The surface this binder covers is mostly helical and rich in acidic side chains, with an exposed tryptophan among them and a histidine and several arginines alongside. It belongs to an ENTH domain-containing protein from Mesangiospermae, and the sequence shown may be just one domain.

Target: MRKQASSYLQDKYKTAKLALTDVTPAELLTEEATNNEPWGPDAKTMTKISEAAFDEEDYWRIVDVLHRRLRTLNQREWRQSYKALVLLEFLITHGPEETCDEFHCNINVIQEIGYMNHTDEKGFNWGACMKSKSERILELLNDKEKL

Starting binder, a nanobody: QVQLVESGGGLVQAGGSLRLSCAASGRTFSELPMGWFRQAPGKEREIVGAISWGGSRTYYADSVRGRVTISRDYAQNTVYLQMNSLKPEDTAVYYCAASEYIGGPPSKWEEYVEYWGQGTQVTVSS

Modelled complex:
Amino acid sequence: MRKQASSYLQDKYKTAKLALTDVTPAELLTEEATNNEPWGPDAKTMTKISEAAFDEEDYWRIVDVLHRRLRTLNQREWRQSYKALVLLEFLITHGPEETCDEFHCNINVIQEIGYMNHTDEKGFNWGACMKSKSERILELLNDKEKL
Amino acid sequence: QVQLVESGGGLVQAGGSLRLSCAASGRTFSELPMGWFRQAPGKEREIVGAISWGGSRTYYADSVRGRVTISRDYAQNTVYLQMNSLKPEDTAVYYCAASEYIGGPPSKWEEYVEYWGQGTQVTVSS
Repeated sequence: MRKQASSYLQDKYKTAKLALTDVTPAELLTEEATNNEPWGPDAKTMTKISEAAFDEEDYWRIVDVLHRRLRTLNQREWRQSYKALVLLEFLITHGPEETCDEFHCNINVIQEIGYMNHTDEKGFNWGACMKSKSERILELLNDKEKL
Repeated sequence: QVQLVESGGGLVQAGGSLRLSCAASGRTFSELPMGWFRQAPGKEREIVGAISWGGSRTYYADSVRGRVTISRDYAQNTVYLQMNSLKPEDTAVYYCAASEYIGGPPSKWEEYVEYWGQGTQVTVSS
């Protein structure tokens, strides 16, 4: 019921936003994938985003959202930072080849996210997961020769 | 707060070349997408081209495609506009622009530009 009610409100907002602005489905999916909900993103959603990233217009919109999520270090909405790393890793491995070049300028903020430490309402500490994801992304950026 | 200062404008013969520079200060340059706009007398300001945060993508308006190149130097916090094969219709004031949000593809950029330079005059004679 909680998940259904929250999802219903997000769906109404998404529908209204599409009707009133020039925001594309790929942009909205990327915002949804990097939201502050306790669940997601799933592989199906990330696959749609990675496929959309091959379109030039959608690429600009997707990376715009992702850059915004990465640079916004918010302790209250820390899930946005974590999900940004999850999606970034997926785009590096499944999206356009230039994704690494595009996000190499964010190495410092990716490291900062890896040092965030947050315990959720169920007592689980996410610091290890965030550090592990950060380190994985930094490894991917380093292993792709930047020459 | 970001400040943008253009340089490199001037008078050039048709067919010639100019390189415009935009030095950025006040914030880490590598975290912002950058662009060049121009405004000819009596005309609306229009995008010339843009470069993404990490430089993986560039955009060029059809009117200049093939004749201009945008590049960034992250160490110097500078973006460049190399213009070749200049035509009299390229005569305009050229503005450097930067924003934390671009709101979409570069064709939509102007509405979201947060930081403008003062402009540098480019005049192309026949």

Residues are numbered sequentially along each chain, not by an antibody scheme. No experiment stands behind these structures or binding outcomes; all are computed predictions.

At the outset, the binder's CDR2 loop lies against target Trp60 and hydrogen-bonds to Glu102, while CDR3 runs past target Glu57, Trp60 and Asp64. Each candidate modifies the incumbent, the best design so far, and is judged against it. Replacements are always in the binder.

We begin with S56E in CDR2. Ser56 hydrogen-bonds to target Tyr59 and Glu102 and rests against Glu98. The prediction flags a large affinity loss, so the starting design stays. Glutamate loses those hydrogen bonds and sits among target Glu98, Asp101 and Glu102, where repulsion, particularly from Asp101, is the likely cost.

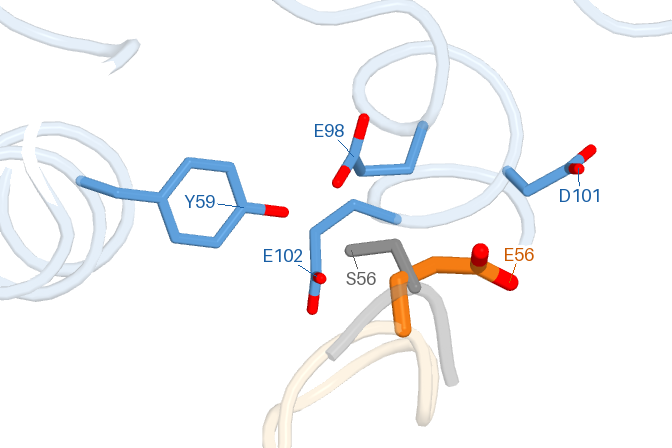
S56E beside target Tyr59, Glu98, Asp101 and Glu102, with the old side chain gray, the new one orange and target residues blue. Dashes in these pictures mark polar contacts in a single prediction; the text counts only contacts that most of the models share.

S52R+G55R+S56L alters the same loop. Both serines hydrogen-bond to target Glu102, Ser52 also leans on Trp60, and Gly55 only grazes Glu102. With these present, the binder's hold is expected to loosen sharply. No reliable binding arrangement emerges. Arginine might seem suited to an acidic surface, but this much added bulk may not fit.

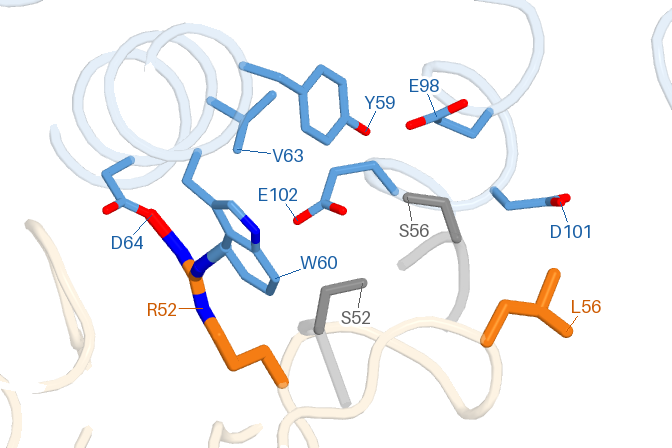
S52R and S56L with target Tyr59, Trp60, Asp64 and Glu102.

I102P moves to CDR3, where Ile102 lies against target Trp60 and Asp64. Here the model expects binding to rise, and this candidate becomes the incumbent. Proline keeps only the Asp64 contact, while binder Pro105 now reaches target Arg61. Since proline restricts the backbone, the benefit may come from shaping the loop.

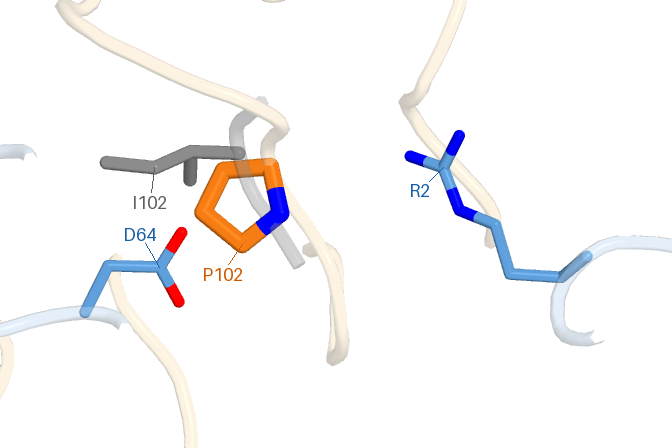
I102P with target Arg2 and Asp64.

In S56G+T58S, Ser56 gives up a side chain that bonds to target Tyr59 and Glu102, while Thr58 only brushes Glu56 and Trp60. Predicted affinity is about unchanged, and the incumbent stays. Gly56 retains the backbone hydrogen bond to Glu102. Binder Arg57 trades its salt bridge with target Glu56 for a bond to the backbone of Ala53. The Ser56 hydroxyl thus appears dispensable, at least in this pairing.

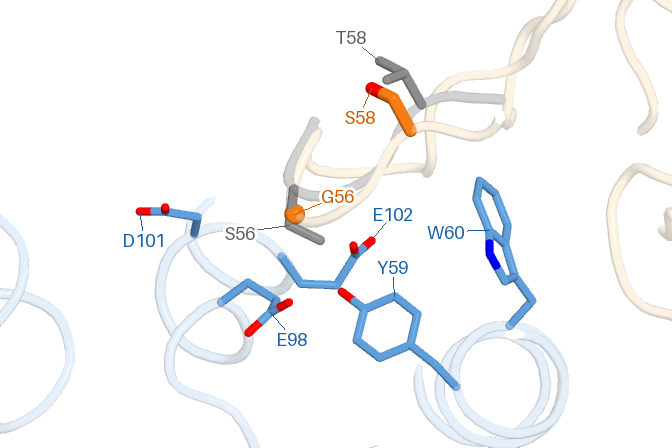
S56G and T58S with target Tyr59, Trp60, Glu98 and Glu102.

E31Q+W53R+Y101F involves every CDR. Glu31 touches target Arg71, Tyr101 touches Arg68, and Trp53 spreads over Trp60, Val63, Asp64 and His67. The modelled hold tightens, and all three replacements carry forward.

Gln31 now meets target Cys105, Arg53 bonds to His67 and forms a salt bridge with Glu102, and Phe101 lies across His67, Arg68 and Arg71. Binder Glu100 gains a salt bridge to Arg71, and the Gly103 backbone bonds to Asp64. These gains apparently outweigh some lost CDR2 hydrogen bonds, though no single replacement can take the credit.

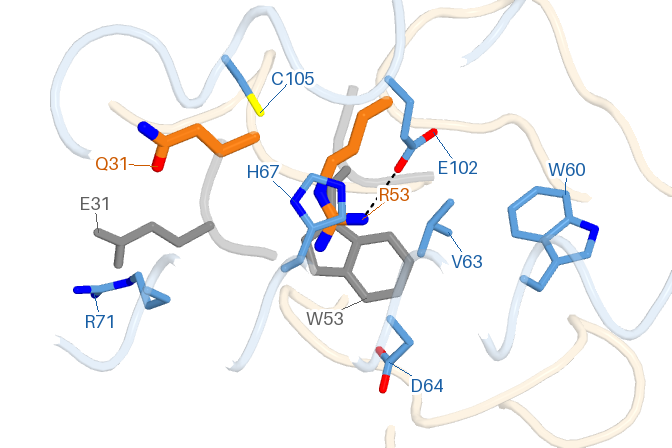
W53R and E31Q with target Trp60, His67, Arg71, Glu102 and Cys105.

Consider S52T+G103T. Ser52 sits on target Trp60, and Gly103 supplies the backbone bond to Asp64. The model expects binding to fall steeply. Thr52 does bond to Glu102, but Thr103 finds no stable partner and the binder shifts. Its Arg53 leaves Glu102 for Asp64, coming close to the like charges of target Arg68 and Arg71. Either branched side chain could be forcing the move.

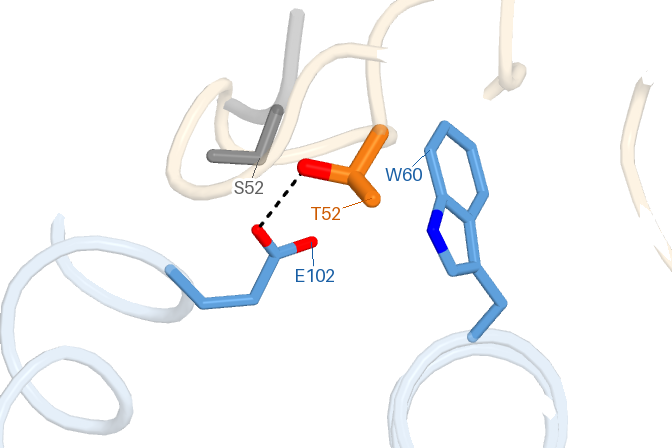
S52T with target Trp60 and Glu102.

R53G removes the side chain that engages target His67 and Glu102. A large affinity loss is predicted. Gly53 offers only a backbone bond to Glu102, while binder Phe101 loses His67 and Glu100 loses its salt bridge to Arg71. Position 53 seems to need bulk, perhaps partly to keep CDR3 seated.

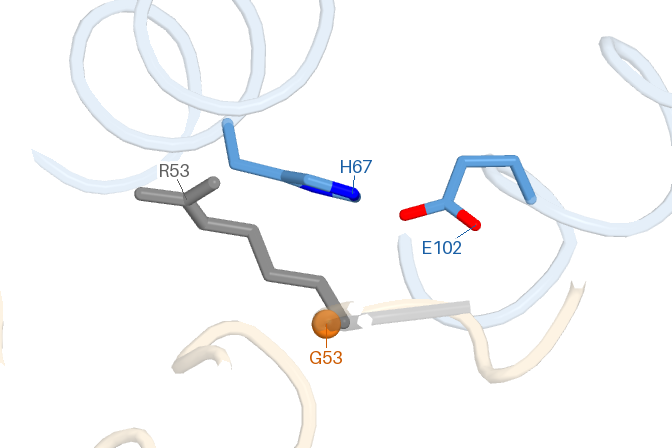
R53G with target His67 and Glu102.

G54S adds a small side chain where glycine skims target Asp101 and Glu102. With it, the computed hold becomes much looser. Ser54 settles against Asp101, which does not explain the result. The turn may need a backbone shape that glycine adopts most easily.

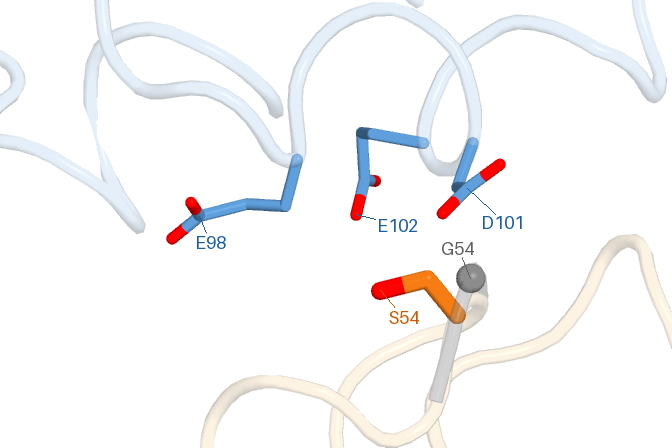
G54S with target Glu98, Asp101 and Glu102.

R53W+T58V exchanges the arginine bonded to target His67 and Glu102, along with a threonine at the fringe of Trp60. The model expects binding to rise, giving a new incumbent. The restored Trp53 again covers target Trp60, Val63, Asp64 and His67, and binder Ser52 and Gly54 regain their bonds to Glu102. The Gln31 backbone also bonds to target Arg71. Val58 remains peripheral, so the broad aromatic ring is a plausible cause, but its effect is not isolated.

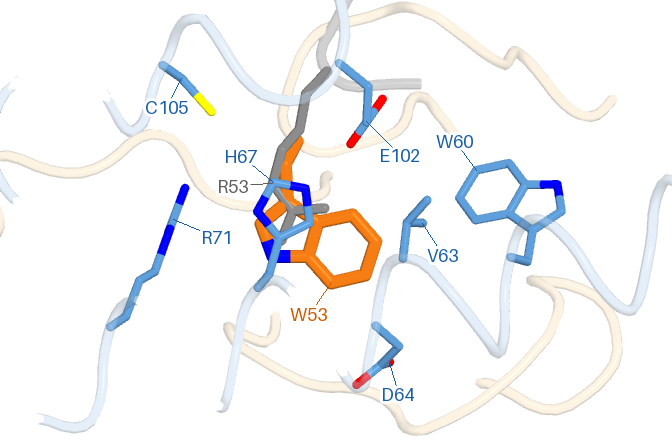
R53W with target Trp60, Val63, Asp64, His67 and Glu102.

P106R replaces a CDR3 proline resting on target Trp60. The prediction is a large drop in affinity. Arg106 forms a salt bridge with target Asp55 and contacts Glu57, but binder Phe101 loses His67 and Arg71, and Gly103 loses Asp64. The new charge pair probably cannot repay the lost ring packing and the disturbed loop.

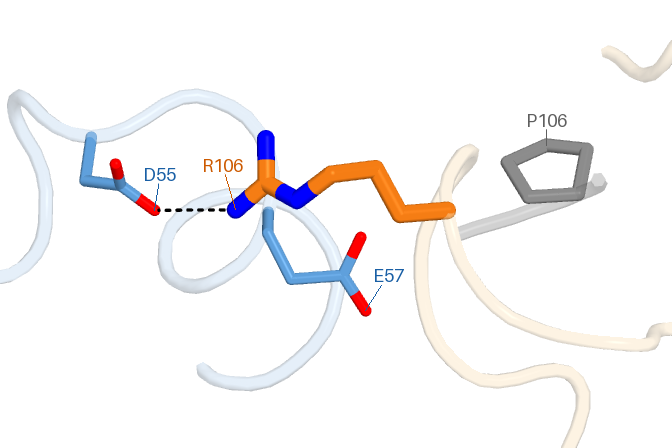
P106R with target Asp55 and Glu57.

W53T puts a small branched residue in place of the ring spanning target Trp60, Val63, Asp64 and His67. The hold is expected to slacken greatly. Thr53 keeps only His67 and the backbone bond to Glu102. As with glycine, binder Phe101 leaves His67 and the Glu100 salt bridge breaks, again suggesting that size matters here.

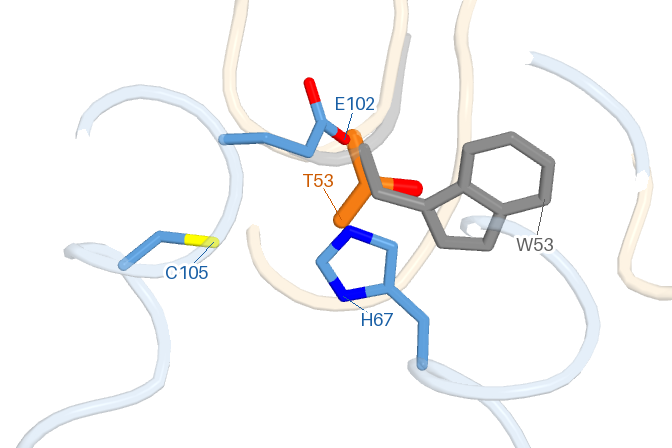
W53T with target His67, Glu102 and Cys105.

Next comes S52W+R57G+G103D. Ser52 bonds to target Glu102 and Gly103 to Asp64, while Arg57 bridges Glu56 and Glu98 and lies along Tyr59 and Trp60. Modelled binding falls far, and the complex cannot be placed with confidence. Crowding at 52, lost salt bridges at 57 and an acid beside Asp64 are all possible causes.

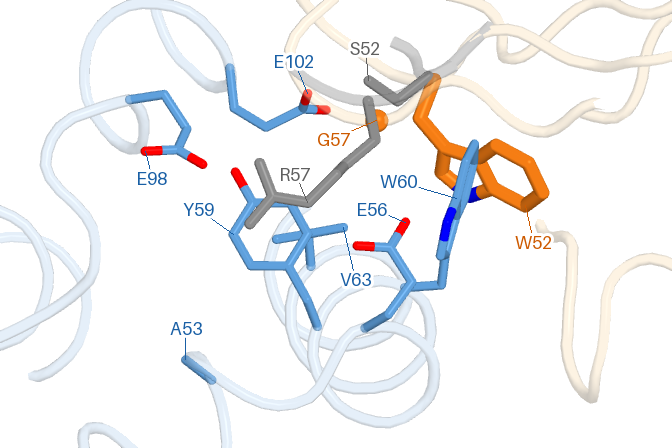
R57G and S52W with target Glu56, Tyr59, Trp60, Glu98 and Glu102.

In S30E+S56A+P105E, Ser30 just reaches target Arg71, Ser56 bonds to Tyr59 and Glu102, and Pro105 rests on Glu57 and Arg61. The model flags a large affinity loss. Glu30 has no lasting contact, Ala56 loses the hydrogen bonds, and Glu105 faces the like charge of target Glu57. Binder Lys108 also loses its salt bridge to target Asp22. Repulsion at 105 is a reasonable suspect, although the replacements cannot be separated.

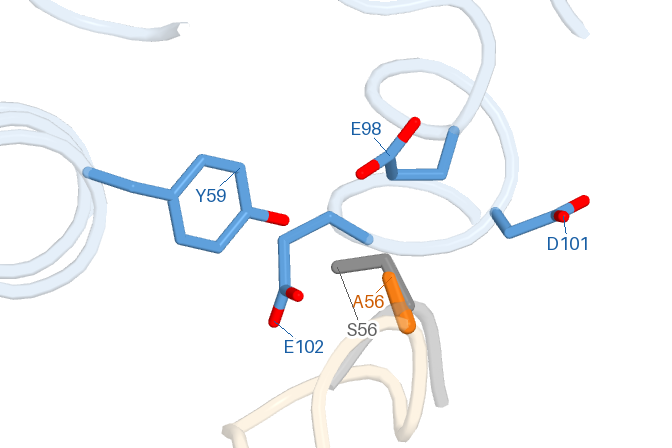
S56A with target Tyr59, Glu98, Asp101 and Glu102.

A50S+I51R+G103Y changes Ala50 and Ile51, both marginal to target Trp60, and the Gly103 that bonds to Asp64. The predicted hold is far looser, with no dependable docked structure. Tyrosine may crowd the close approach to Asp64, or arginine may disrupt the nanobody's own packing.

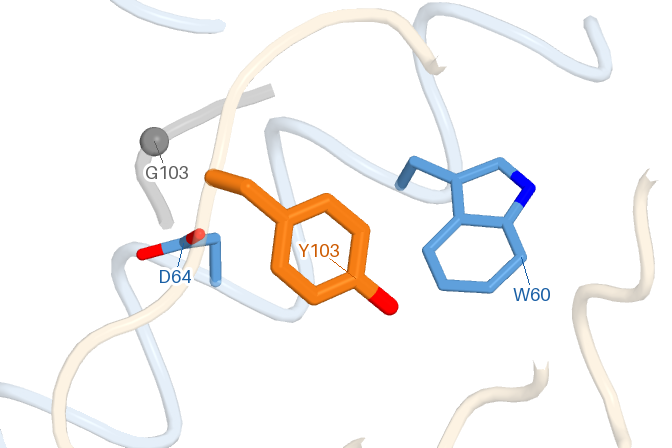
G103Y with target Trp60 and Asp64.

F101K+G104L+K108N stays within CDR3. Phe101 covers target His67, Arg68 and Arg71, Gly104 lightly touches Trp60, Arg61 and Asp64, and Lys108 pairs with Asp22. The model expects binding to fall heavily and settles on no trustworthy arrangement. Lysine beside target arginines, extra bulk at 104 and the missing salt bridge could each contribute.

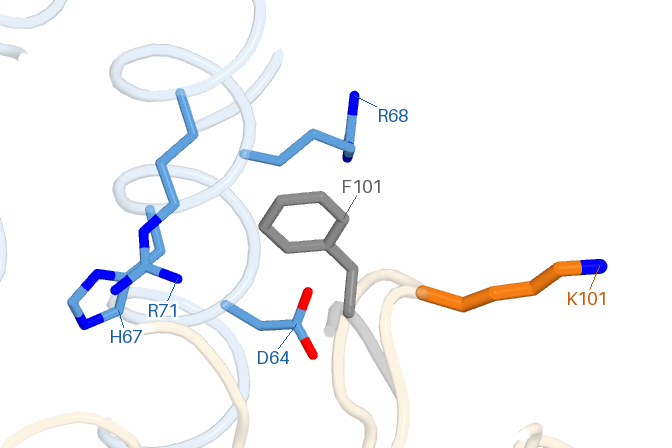
F101K with target Asp64, His67, Arg68 and Arg71.

Now take Q31E+P102L. Gln31 touches target Cys105 and bonds through its backbone to Arg71, while Pro102 now only grazes Asp64. Predicted affinity drops, though less severely, and the incumbent stays. Leu102 reaches Trp60 and bonds to Asp64 through its backbone, but Glu31 makes little contact. The binder shifts, bringing its Arg27 near target Arg71 and pulling Phe101 off His67 and Arg71. This fits a shaping role for Pro102 without proving it.

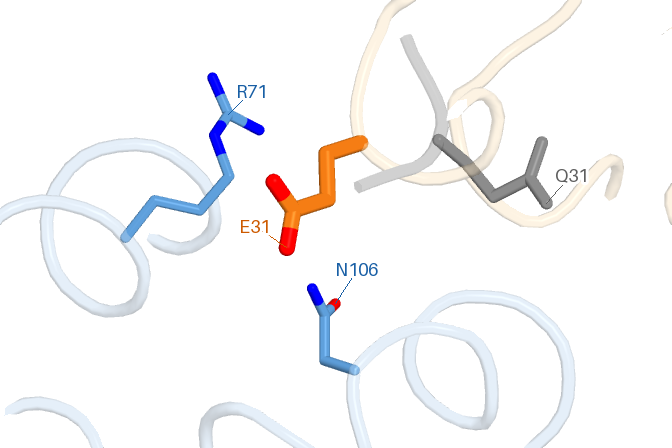
Q31E with target Arg71 and Asn106.

The best design overall carries E31Q+T58V+Y101F+I102P, with the original Trp53 back in place. It is predicted to bind far better than the start, and its modelled interface is confident.

Final binder: QVQLVESGGGLVQAGGSLRLSCAASGRTFSQLPMGWFRQAPGKEREIVGAISWGGSRVYYADSVRGRVTISRDYAQNTVYLQMNSLKPEDTAVYYCAASEFPGGPPSKWEEYVEYWGQGTQVTVSS

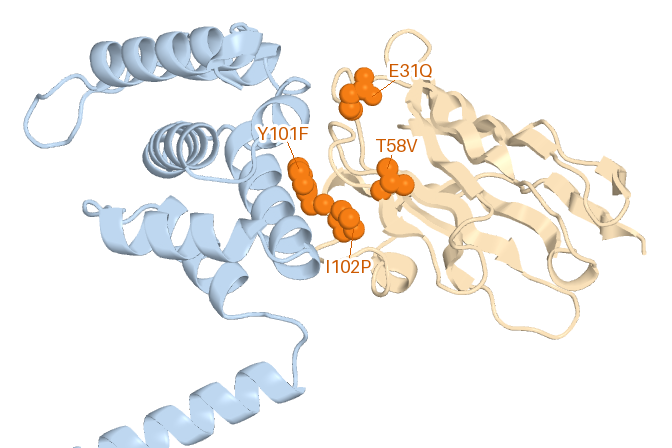
The whole final complex, target pale blue and binder pale orange, with side chains that differ from the start as orange spheres.

The predictions favor a large side chain at binder position 53, with tryptophan covering target Trp60, Val63, Asp64 and His67 in the best design. Around target Glu102 they favor a compact hydrogen-bonding loop: Ser52, Gly54, and serine or possibly glycine at 56. In CDR3 they favor proline at 102 and at 106. The best design also keeps an aromatic Phe101 over the target's histidine and arginines, Gly103 against Asp64, Pro105 on Glu57 and Arg61, and a neutral Gln31, though these are never tested singly.

The favored charges are complementary: binder Arg57 with target Glu56 and Glu98, Glu100 with Arg71, and Lys108 with Asp22. The predictions argue against acids facing the acidic patches, small residues at 53, added bulk at glycines 54 and 103, and new salt bridges bought at the expense of packing on target Trp60 and His67.